Side-chain preferences of an antibody Fv at a CPCC domain

A helical phenylalanine, surrounded by side chains of the antibody's heavy chain, was the most distinctive residue of the site. It belonged to the target, a cysteine-rich CPCC domain-containing protein from Gammaproteobacteria, and lay beside loops in which acidic and hydrophobic residues were mixed. All structures and changes in binding described here came from computation, not measurement.

Target sequence: MKIEYCPLCGWGPLEKPYESMEELWFSYDICDCCGCEYGLDDNEPYYEKWVSEGCRWLYPEAKPTGWRLQDQLQHQIRPWPPNPLT

Starting Fv: VH: EVQLLESGGGLVQPGGSLRLSCAASGFTFSDYAMSWVRQAPGKGLEWVSSIGSKYGNTYYADSVKGRFTISRDNSKNTLYLQMNSLRAEDTAVYYCARYPGNDGNEDGGEIVWGQGTTVTVSS VL: QAVLTQPASLSASPGASASLTCTLRSGINVGKHSTYWYQQKPGSPPQYLLRYFSDSNKQQGSGVPSRFSGSKDASANAGILLISGLQSEDEADYYCMIYHNRGEVFGGGTKLTVL

Predicted structure:
């Protein structure tokens, strides 16, 4: 199915959804939020690093008005513990 | 220890066909996307084609679409490039390359190239 | 317009530094791409040097000396390969690459001469 959200951090909906996880990884596109390069960083060590750094935005200017981390994490595909909110 | 070895190059007339092979060892072949990159004599590097690891999605440079077919046999750890309707401008050294992986392994993030196999398209 | 543009040649003295640029076409933002760098000596296949996205997201190729490093110049929309402490063996062709539109895009290469 289409991938409409960053699988690592749940940011989205993406402007250009991917038709599959393979297309997403093969793009080597970079998430505006977590900075994950999909072909390289869609893994548990990168997620743990992102969490340890406070779930910071790579591009803070991309963060929408009224944004909340808990809303974003509802779209997480990768249920790696620890979840920074739960 | 990661190794890629190309073969199947040679001299062929325009309009002819060749099949290139790339034997992979030292890593889990089925986990990695792969590509072919070529270099014409005295020229730079040109991407030719890529193939995905899991679903086998394929992508081609415009210059080879409809003439070249990339494929893989994960049971043989081998990448292929079938080249049909060859033209003089296809003359090049063809390199097999491994994409970096996303498994968090330091070795998996490294790009590896083979030694190349030479294709000459000439009357 | 080419997707990636590199100067055809660059010269620098032994012991000095060389800064090799890889400029992305207007409409492709260097801030959204890792830049991959390759070295090629005559008669040999290209060798992977490094990838640079940011100081916290980069990779040095296996066995590549630390005098090779990457950076970006956002105002020039360019990836940069810096080679410090130039040695005669650094004389080679250098290619940059990005992933773009589900493929690989290479620059035209820079021939570095160490005089």
């Amino acid at each position: 199915m289409k991938i409409e959200y960053c699988p690592l951090c749940g940011w989205g909906p993406l402007e250009k959804p991917y038709e599959s996880m393979e297309e997403l990884w093969f793009s080597y596109d970079i998430c505006d939020c977590c900075g994950c390069e999909y072909g390289l960083d869609d893994n548990e060590p990168y997620y743990e690093k992102w969490v340890s750094e406070g779930c910071r935005w790579l591009y803070p200017e991309a963060k929408p008005t009224g944004w909340r981390l808990q809303d974003q994490l509802q779209h997480q595909i990768r249920p790696w513990p620890p979840n920074p909110l739960t | 220890e990661v190794q890629l070895l190309e073969s199947g190059g040679g001299l062929v007339q325009p309009g002819g066909s060749l099949r290139l092979s790339c034997a992979a060892s030292g890593f889990t072949f089925s986990d990695y996307a792969m590509s072919w990159v070529r270099q014409a004599p005295g020229k730079g590097l040109e991407w030719v084609s890529s193939i995905g690891s899991k679903y086998g999605n394929t992508y081609y440079a415009d210059s080879v679409k409809g003439r070249f077919t990339i494929s893989r046999d994960n049971s043989k750890n081998t990448l292929y490039l079938q080249m049909n309707s060859l033209r003089a401008e296809d003359t090049a050294v063809y390199y097999c390359a491994r994409y970096p992986g996303n498994d968090g392994n330091e070795d998996g993030g490294e790009i590896v190239w083979g030694q190349g196999t030479t294709v000459t398209v000439s009357s | 317009q080419a997707v990636l543009t590199q100067p055809a040649s660059l010269s620098a003295s032994p012991g000095a530094s060389a800064s090799l640029t890889c400029t992305l076409r207007s409409g492709i933002n260097v801030g959204k791409h890792s830049t991959y760098w390759y070295q090629q000596k005559p008669g040999s296949p290209p060798q992977y040097l490094l990838r640079y996205f940011s100081d916290s997201n980069k990779q040095q190729g296996s066995g590549v000396p630390s005098r090779f490093s990457g950076s970006k110049d956002a105002s020039a929309n360019a990836g940069i390969l810096l080679i410090s402490g130039l040695q005669s063996e650094d004389e080679a062709d250098y290619y940059c690459m990005i992933y773009h539109n589900r493929g690989e895009v290479f620059g035209g290469g820079t021939k570095l001469t160490v005089l």

Residues were numbered sequentially along each chain, without an antibody scheme. Those of the Fv are marked heavy or light, and all others belong to the target. Each mutant was made from, and compared with, the best design so far, termed the baseline.

(1) The first mutant combined heavy Tyr55Arg in CDR-H2 with light Phe53Tyr in CDR-L2. The original tyrosine had rested against Glu22 and formed a backbone hydrogen bond to it, while the phenylalanine had touched Ile30 and Leu58. Predicted binding after these mutations was weaker, and both were discarded. The complex could not be modelled reliably, and neither mutation could be singled out as the cause.

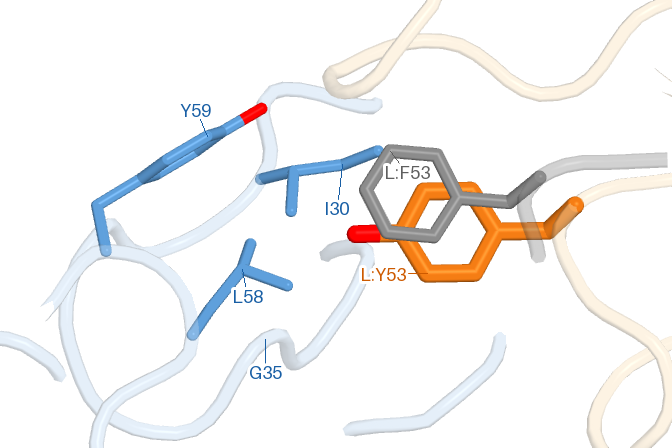
Light Phe53Tyr, with the old side chain in gray, the new one in orange, and target residues including Ile30 and Leu58 in blue. Each close-up shows one of several predicted models, with close polar atoms joined by dashes; the text goes by what most predictions agree on, which may be fewer bonds.

(2) Heavy Ile51Val in CDR-H2 was paired with light Gly31Arg in CDR-L1. The isoleucine had only grazed Phe26, and the glycine had made a backbone hydrogen bond to Tyr59. In the predictions the pair seemed to help binding, and this mutant became the baseline. Light Arg31 kept the backbone bond, lay against Tyr59 and formed a salt bridge with Glu61, while heavy Val51 remained peripheral. Elsewhere, light Arg102 gained a salt bridge to Asp29 and light Arg51 lost one to Glu37. The new arginine was the likelier contributor, although this mutant did not isolate it.

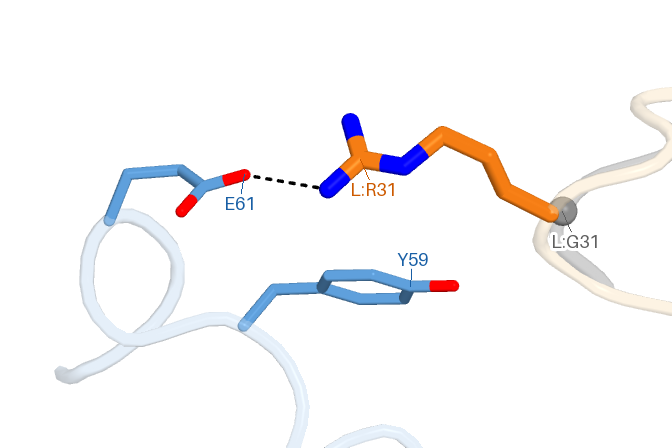
Light Gly31Arg with target Tyr59 and Glu61.

(3) Light Ser34Arg in CDR-L1 and light Tyr99Val in CDR-L3 replaced a serine hydrogen-bonded to Glu37 and a tyrosine in contact with Tyr28. Together they greatly weakened predicted binding to the target, and neither was kept. No dependable structure emerged. Crowding by the arginine and loss of the aromatic ring were both plausible causes.

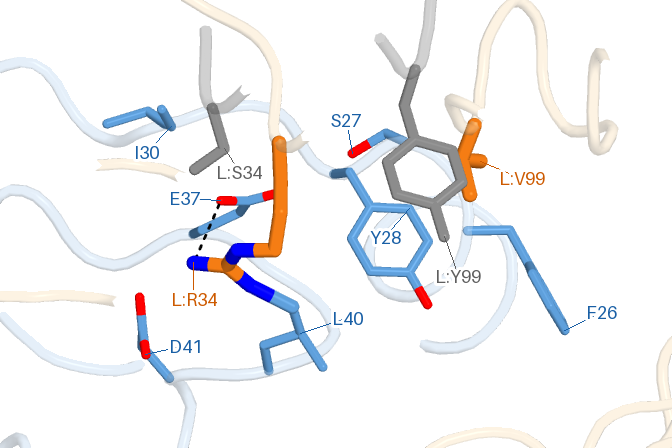
Light Ser34Arg and light Tyr99Val amid target residues including Tyr28, Ile30 and Glu37.

(4) Light Tyr36Met, in CDR-L1, removed a hydroxyl that had hydrogen-bonded to Glu37. Computed binding afterwards was about the same, and the baseline stood. The methionine found no consistent partner, and heavy Ser53 lost its backbone bond to Glu22. The tyrosine's bond thus appeared dispensable, perhaps because light Ser34 also engaged Glu37.

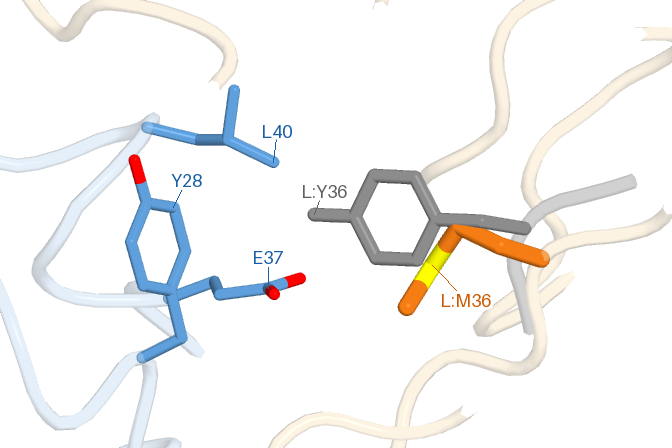
Light Tyr36Met with target Tyr28, Glu37 and Leu40.

(5) Light Arg51Tyr altered a framework residue that lay against Leu40 in the baseline. As modelled, it seemed to hurt binding severely and was rejected. The Fv could not be placed with confidence, so any explanation was tentative. A rigid, neutral ring may have been a poor substitute for a flexible cation near Glu37 and Asp41.

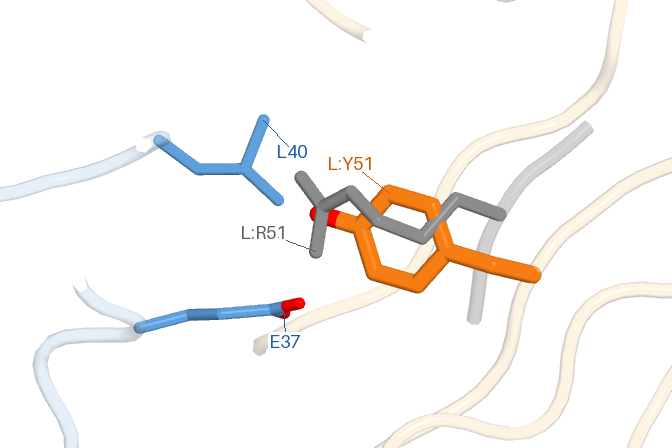
Light Arg51Tyr with target Glu37 and Leu40.

(6) Heavy Tyr99Ile replaced a CDR-H3 ring in contact with Phe26 and Tyr28. It left predicted binding essentially unchanged and was not adopted. Isoleucine reached both aromatic residues, although heavy Pro100 lost its packing against Tyr28 and heavy Asn102 its packing against Gly39. A branched aliphatic side chain apparently sufficed here.

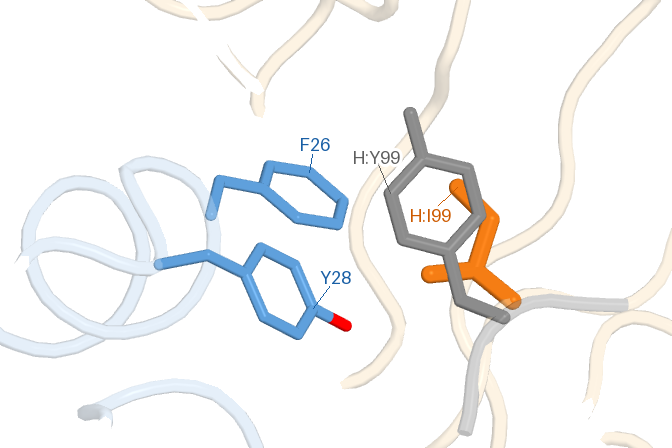
Heavy Tyr99Ile with target Phe26 and Tyr28.

(7) Light Asn57Arg, in CDR-L2, replaced an amide hydrogen-bonded to Asp41. Modelled binding after the mutation was much the same, so the asparagine stayed. The arginine formed a salt bridge with Asp41 and a hydrogen bond to the Gly35 backbone. Losses elsewhere, including the backbone bond from light Ser56 to Lys49, may have offset these gains.

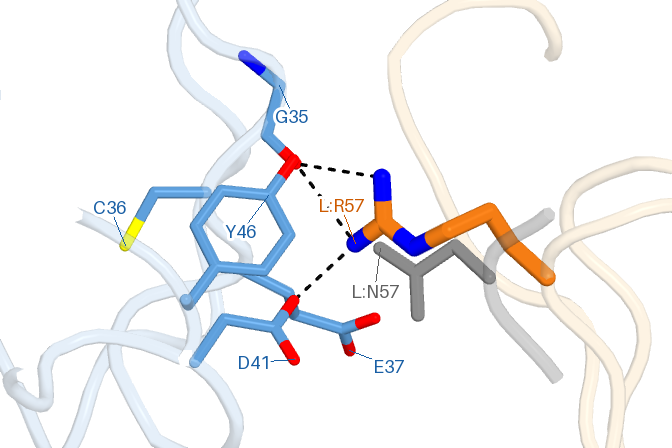
Light Asn57Arg near target Gly35, Asp41 and Tyr46.

(8) Light Lys32Arg exchanged the CDR-L1 residue that formed a salt bridge with Asp32. It seemed not to matter for predicted binding, and the lysine was retained. Arginine made the same bridge, suggesting that either positive side chain could serve.

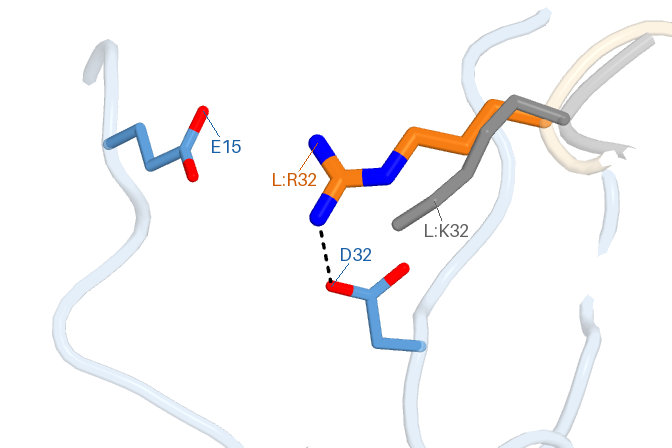
Light Lys32Arg with target Glu15 and Asp32.

(9) Heavy Ser53Lys lengthened a CDR-H2 residue that had made a backbone hydrogen bond to Glu22. It strengthened computed binding to the target and entered the baseline. The lysine preserved that bond and reached Trp25, while light Arg102 gained contact with Phe26 and heavy Tyr55 lost contact with Ser20. Lysine's methylene groups can lie along an indole ring, which probably contributed to the gain.

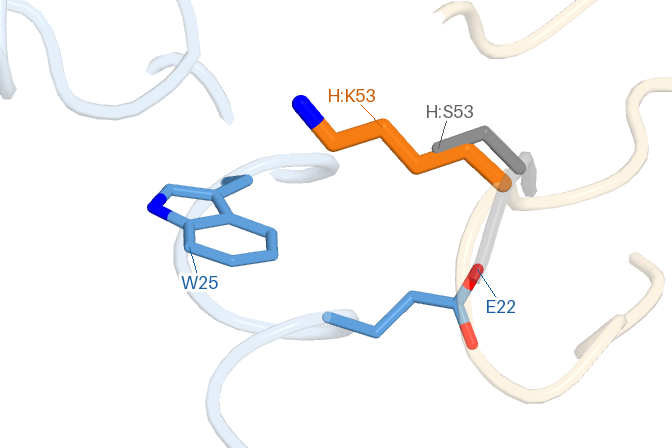
Heavy Ser53Lys with target Glu22 and Trp25.

(10) Light Asn57Asp substituted a carboxylate for the amide bonded to Asp41. Predicted binding afterwards was far weaker, and the mutant was discarded. Two negative charges now stood close together, and heavy Asn102 also lost a hydrogen bond to the Asp42 backbone. Repulsion from Asp41 was the likely cause, since both neutral asparagine and positive arginine had been accommodated.

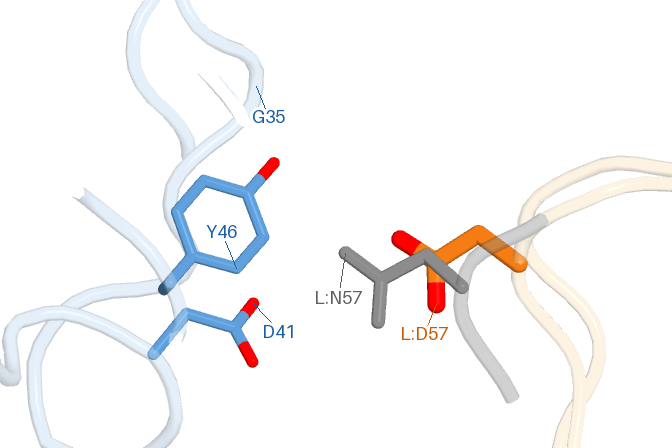
Light Asn57Asp with target Gly35, Asp41 and Tyr46.

(11) Light Tyr99Phe removed the hydroxyl from the ring that met Tyr28. In the calculations it seemed to make little difference to binding, and the baseline was unchanged. Phenylalanine maintained the contact, implying that the hydroxyl contributed little.

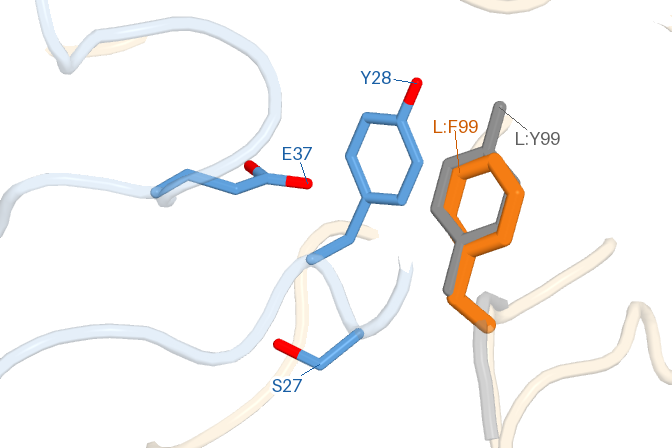
Light Tyr99Phe with target Ser27, Tyr28 and Glu37.

(12) Light Arg31Gly restored the starting residue where arginine had engaged Tyr59 and Glu61. The reversion weakened predicted binding, so the arginine stayed. Only the backbone bond to Tyr59 survived. This single mutation isolated the value of the arginine side chain, which presumably lay in its contact with the ring and its salt bridge.

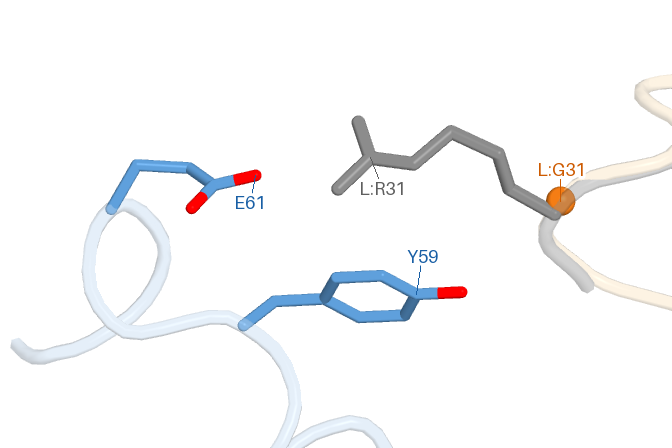
Light Arg31Gly with target Tyr59 and Glu61.

(13) Heavy Tyr99Phe removed the hydroxyl from the residue lying against Phe26 and Tyr28. It seemed to hurt modelled binding and was set aside. Both contacts persisted, but others lapsed: heavy Lys53 with Trp25, heavy Asn102 with the Asp42 backbone, and light Arg102 with Phe26. Isoleucine had been tolerated without a hydroxyl, so neither that group nor the local contacts explained the result.

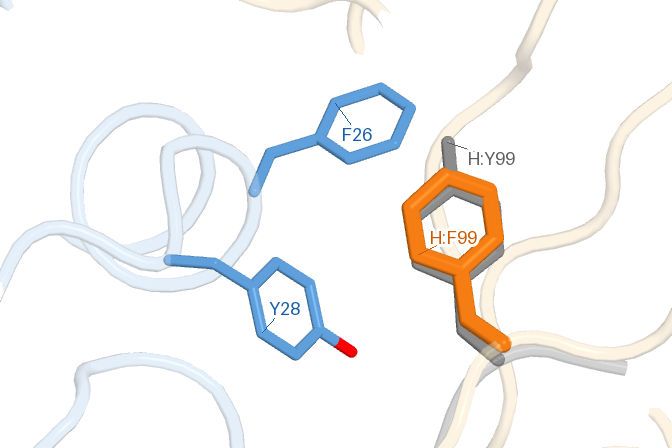
Heavy Tyr99Phe with target Phe26 and Tyr28.

(14) Light Tyr99Leu put an aliphatic side chain in place of the ring touching Tyr28. Binding after this mutation was computed to be far weaker, and the tyrosine was kept. Leucine still reached Tyr28, but light Arg102 approached the similarly charged Lys16, heavy Pro100 lost contact with Leu40, and light Tyr36 lost its bond to Glu37. Given the tolerance of phenylalanine, an aromatic ring here probably helped to seat the surrounding loops.

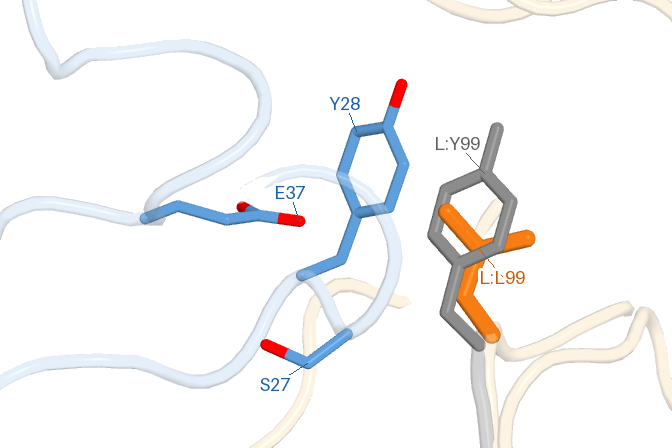
Light Tyr99Leu with target Ser27, Tyr28 and Glu37.

(15) Light Phe53Val shortened the CDR-L2 side chain resting on Ile30 and Leu58. It strengthened predicted binding to the target and was carried forward. Valine kept both contacts, while light Tyr36 settled against Glu37, light Arg51 formed a salt bridge with Asp41, and light Asn57 bonded to the Gly35 backbone. Heavy Lys53 lost its backbone bond to Glu22. The smaller hydrophobic residue may have let the light chain sit closer to the acidic loop.

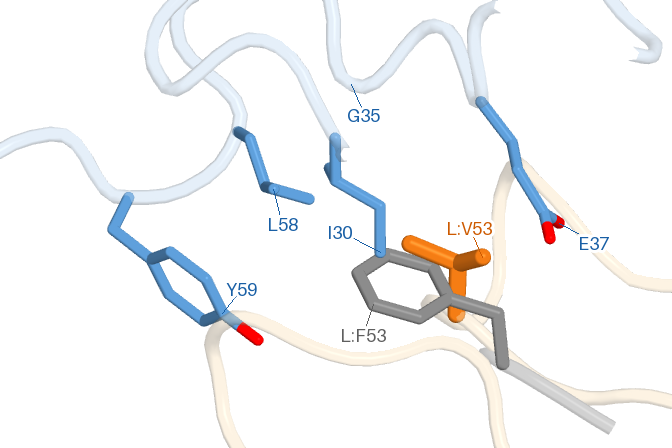
Light Phe53Val amid target residues including Ile30, Glu37 and Leu58.

(16) Heavy Val51Ile restored the starting residue at a position that scarcely reached Phe26. It seemed not to matter for computed binding, and the valine remained. Isoleucine was equally peripheral, although light Arg31 lost its backbone bond to Tyr59. Together with mutant 12, this suggested that the gain in mutant 2 had come from light Gly31Arg.

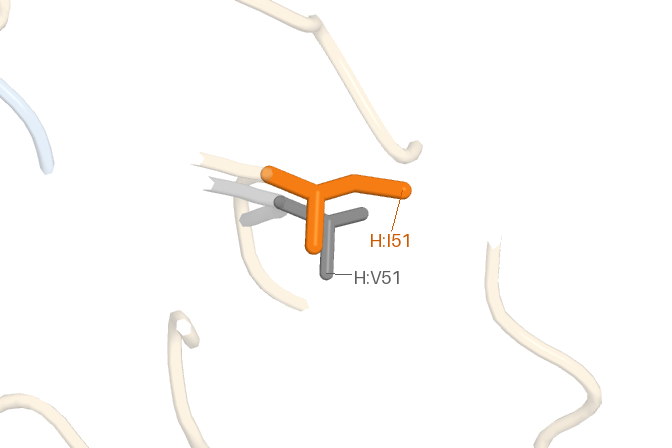
Heavy Val51Ile, with no target residue near enough to be drawn.

The best design overall was mutant 15, which carried heavy Ile51Val and Ser53Lys together with light Gly31Arg and Phe53Val. Its interface was modelled with confidence, and its predicted binding was far stronger than that of the starting Fv.

Final Fv: VH: EVQLLESGGGLVQPGGSLRLSCAASGFTFSDYAMSWVRQAPGKGLEWVSSVGKKYGNTYYADSVKGRFTISRDNSKNTLYLQMNSLRAEDTAVYYCARYPGNDGNEDGGEIVWGQGTTVTVSS VL: QAVLTQPASLSASPGASASLTCTLRSGINVRKHSTYWYQQKPGSPPQYLLRYVSDSNKQQGSGVPSRFSGSKDASANAGILLISGLQSEDEADYYCMIYHNRGEVFGGGTKLTVL

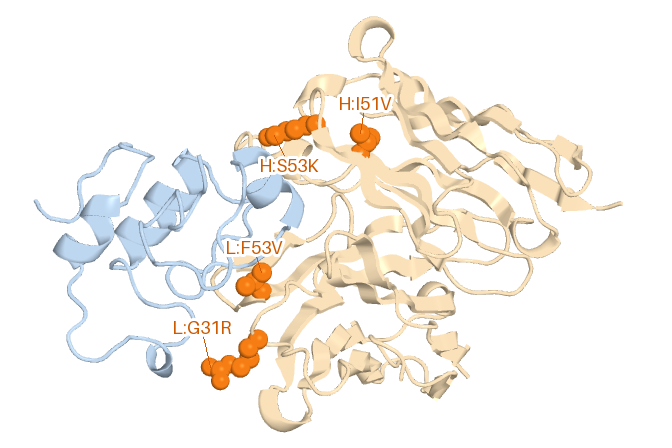
The final complex, with the target in pale blue, the Fv in pale orange, and side chains that differ from the start as orange spheres.

Taken together, the predictions favored a binder that covered the target's aromatic residues and met its carboxylates with cations or hydrogen-bond donors. Heavy Ala33, Ser50, Tyr59 and Tyr99 enclosed Phe26, while heavy Pro100 and Asn102 engaged Tyr28, Gly39 and Leu40. The preferred side chains were an aromatic ring at light 99 against Tyr28, tyrosine or isoleucine at heavy 99, lysine at heavy 53 against Trp25, and a compact valine at light 53 against Ile30 and Leu58. The acidic surface was best matched by arginine at light 31 and light 51, either lysine or arginine at light 32, and asparagine or arginine at light 57.

The predictions argued against aspartate at light 57, leucine at light 99, tyrosine at light 51, glycine at light 31 and phenylalanine at heavy 99. Heavy Tyr55Arg with light Phe53Tyr, and light Ser34Arg with light Tyr99Val, were also disfavored, but were assessed only as pairs.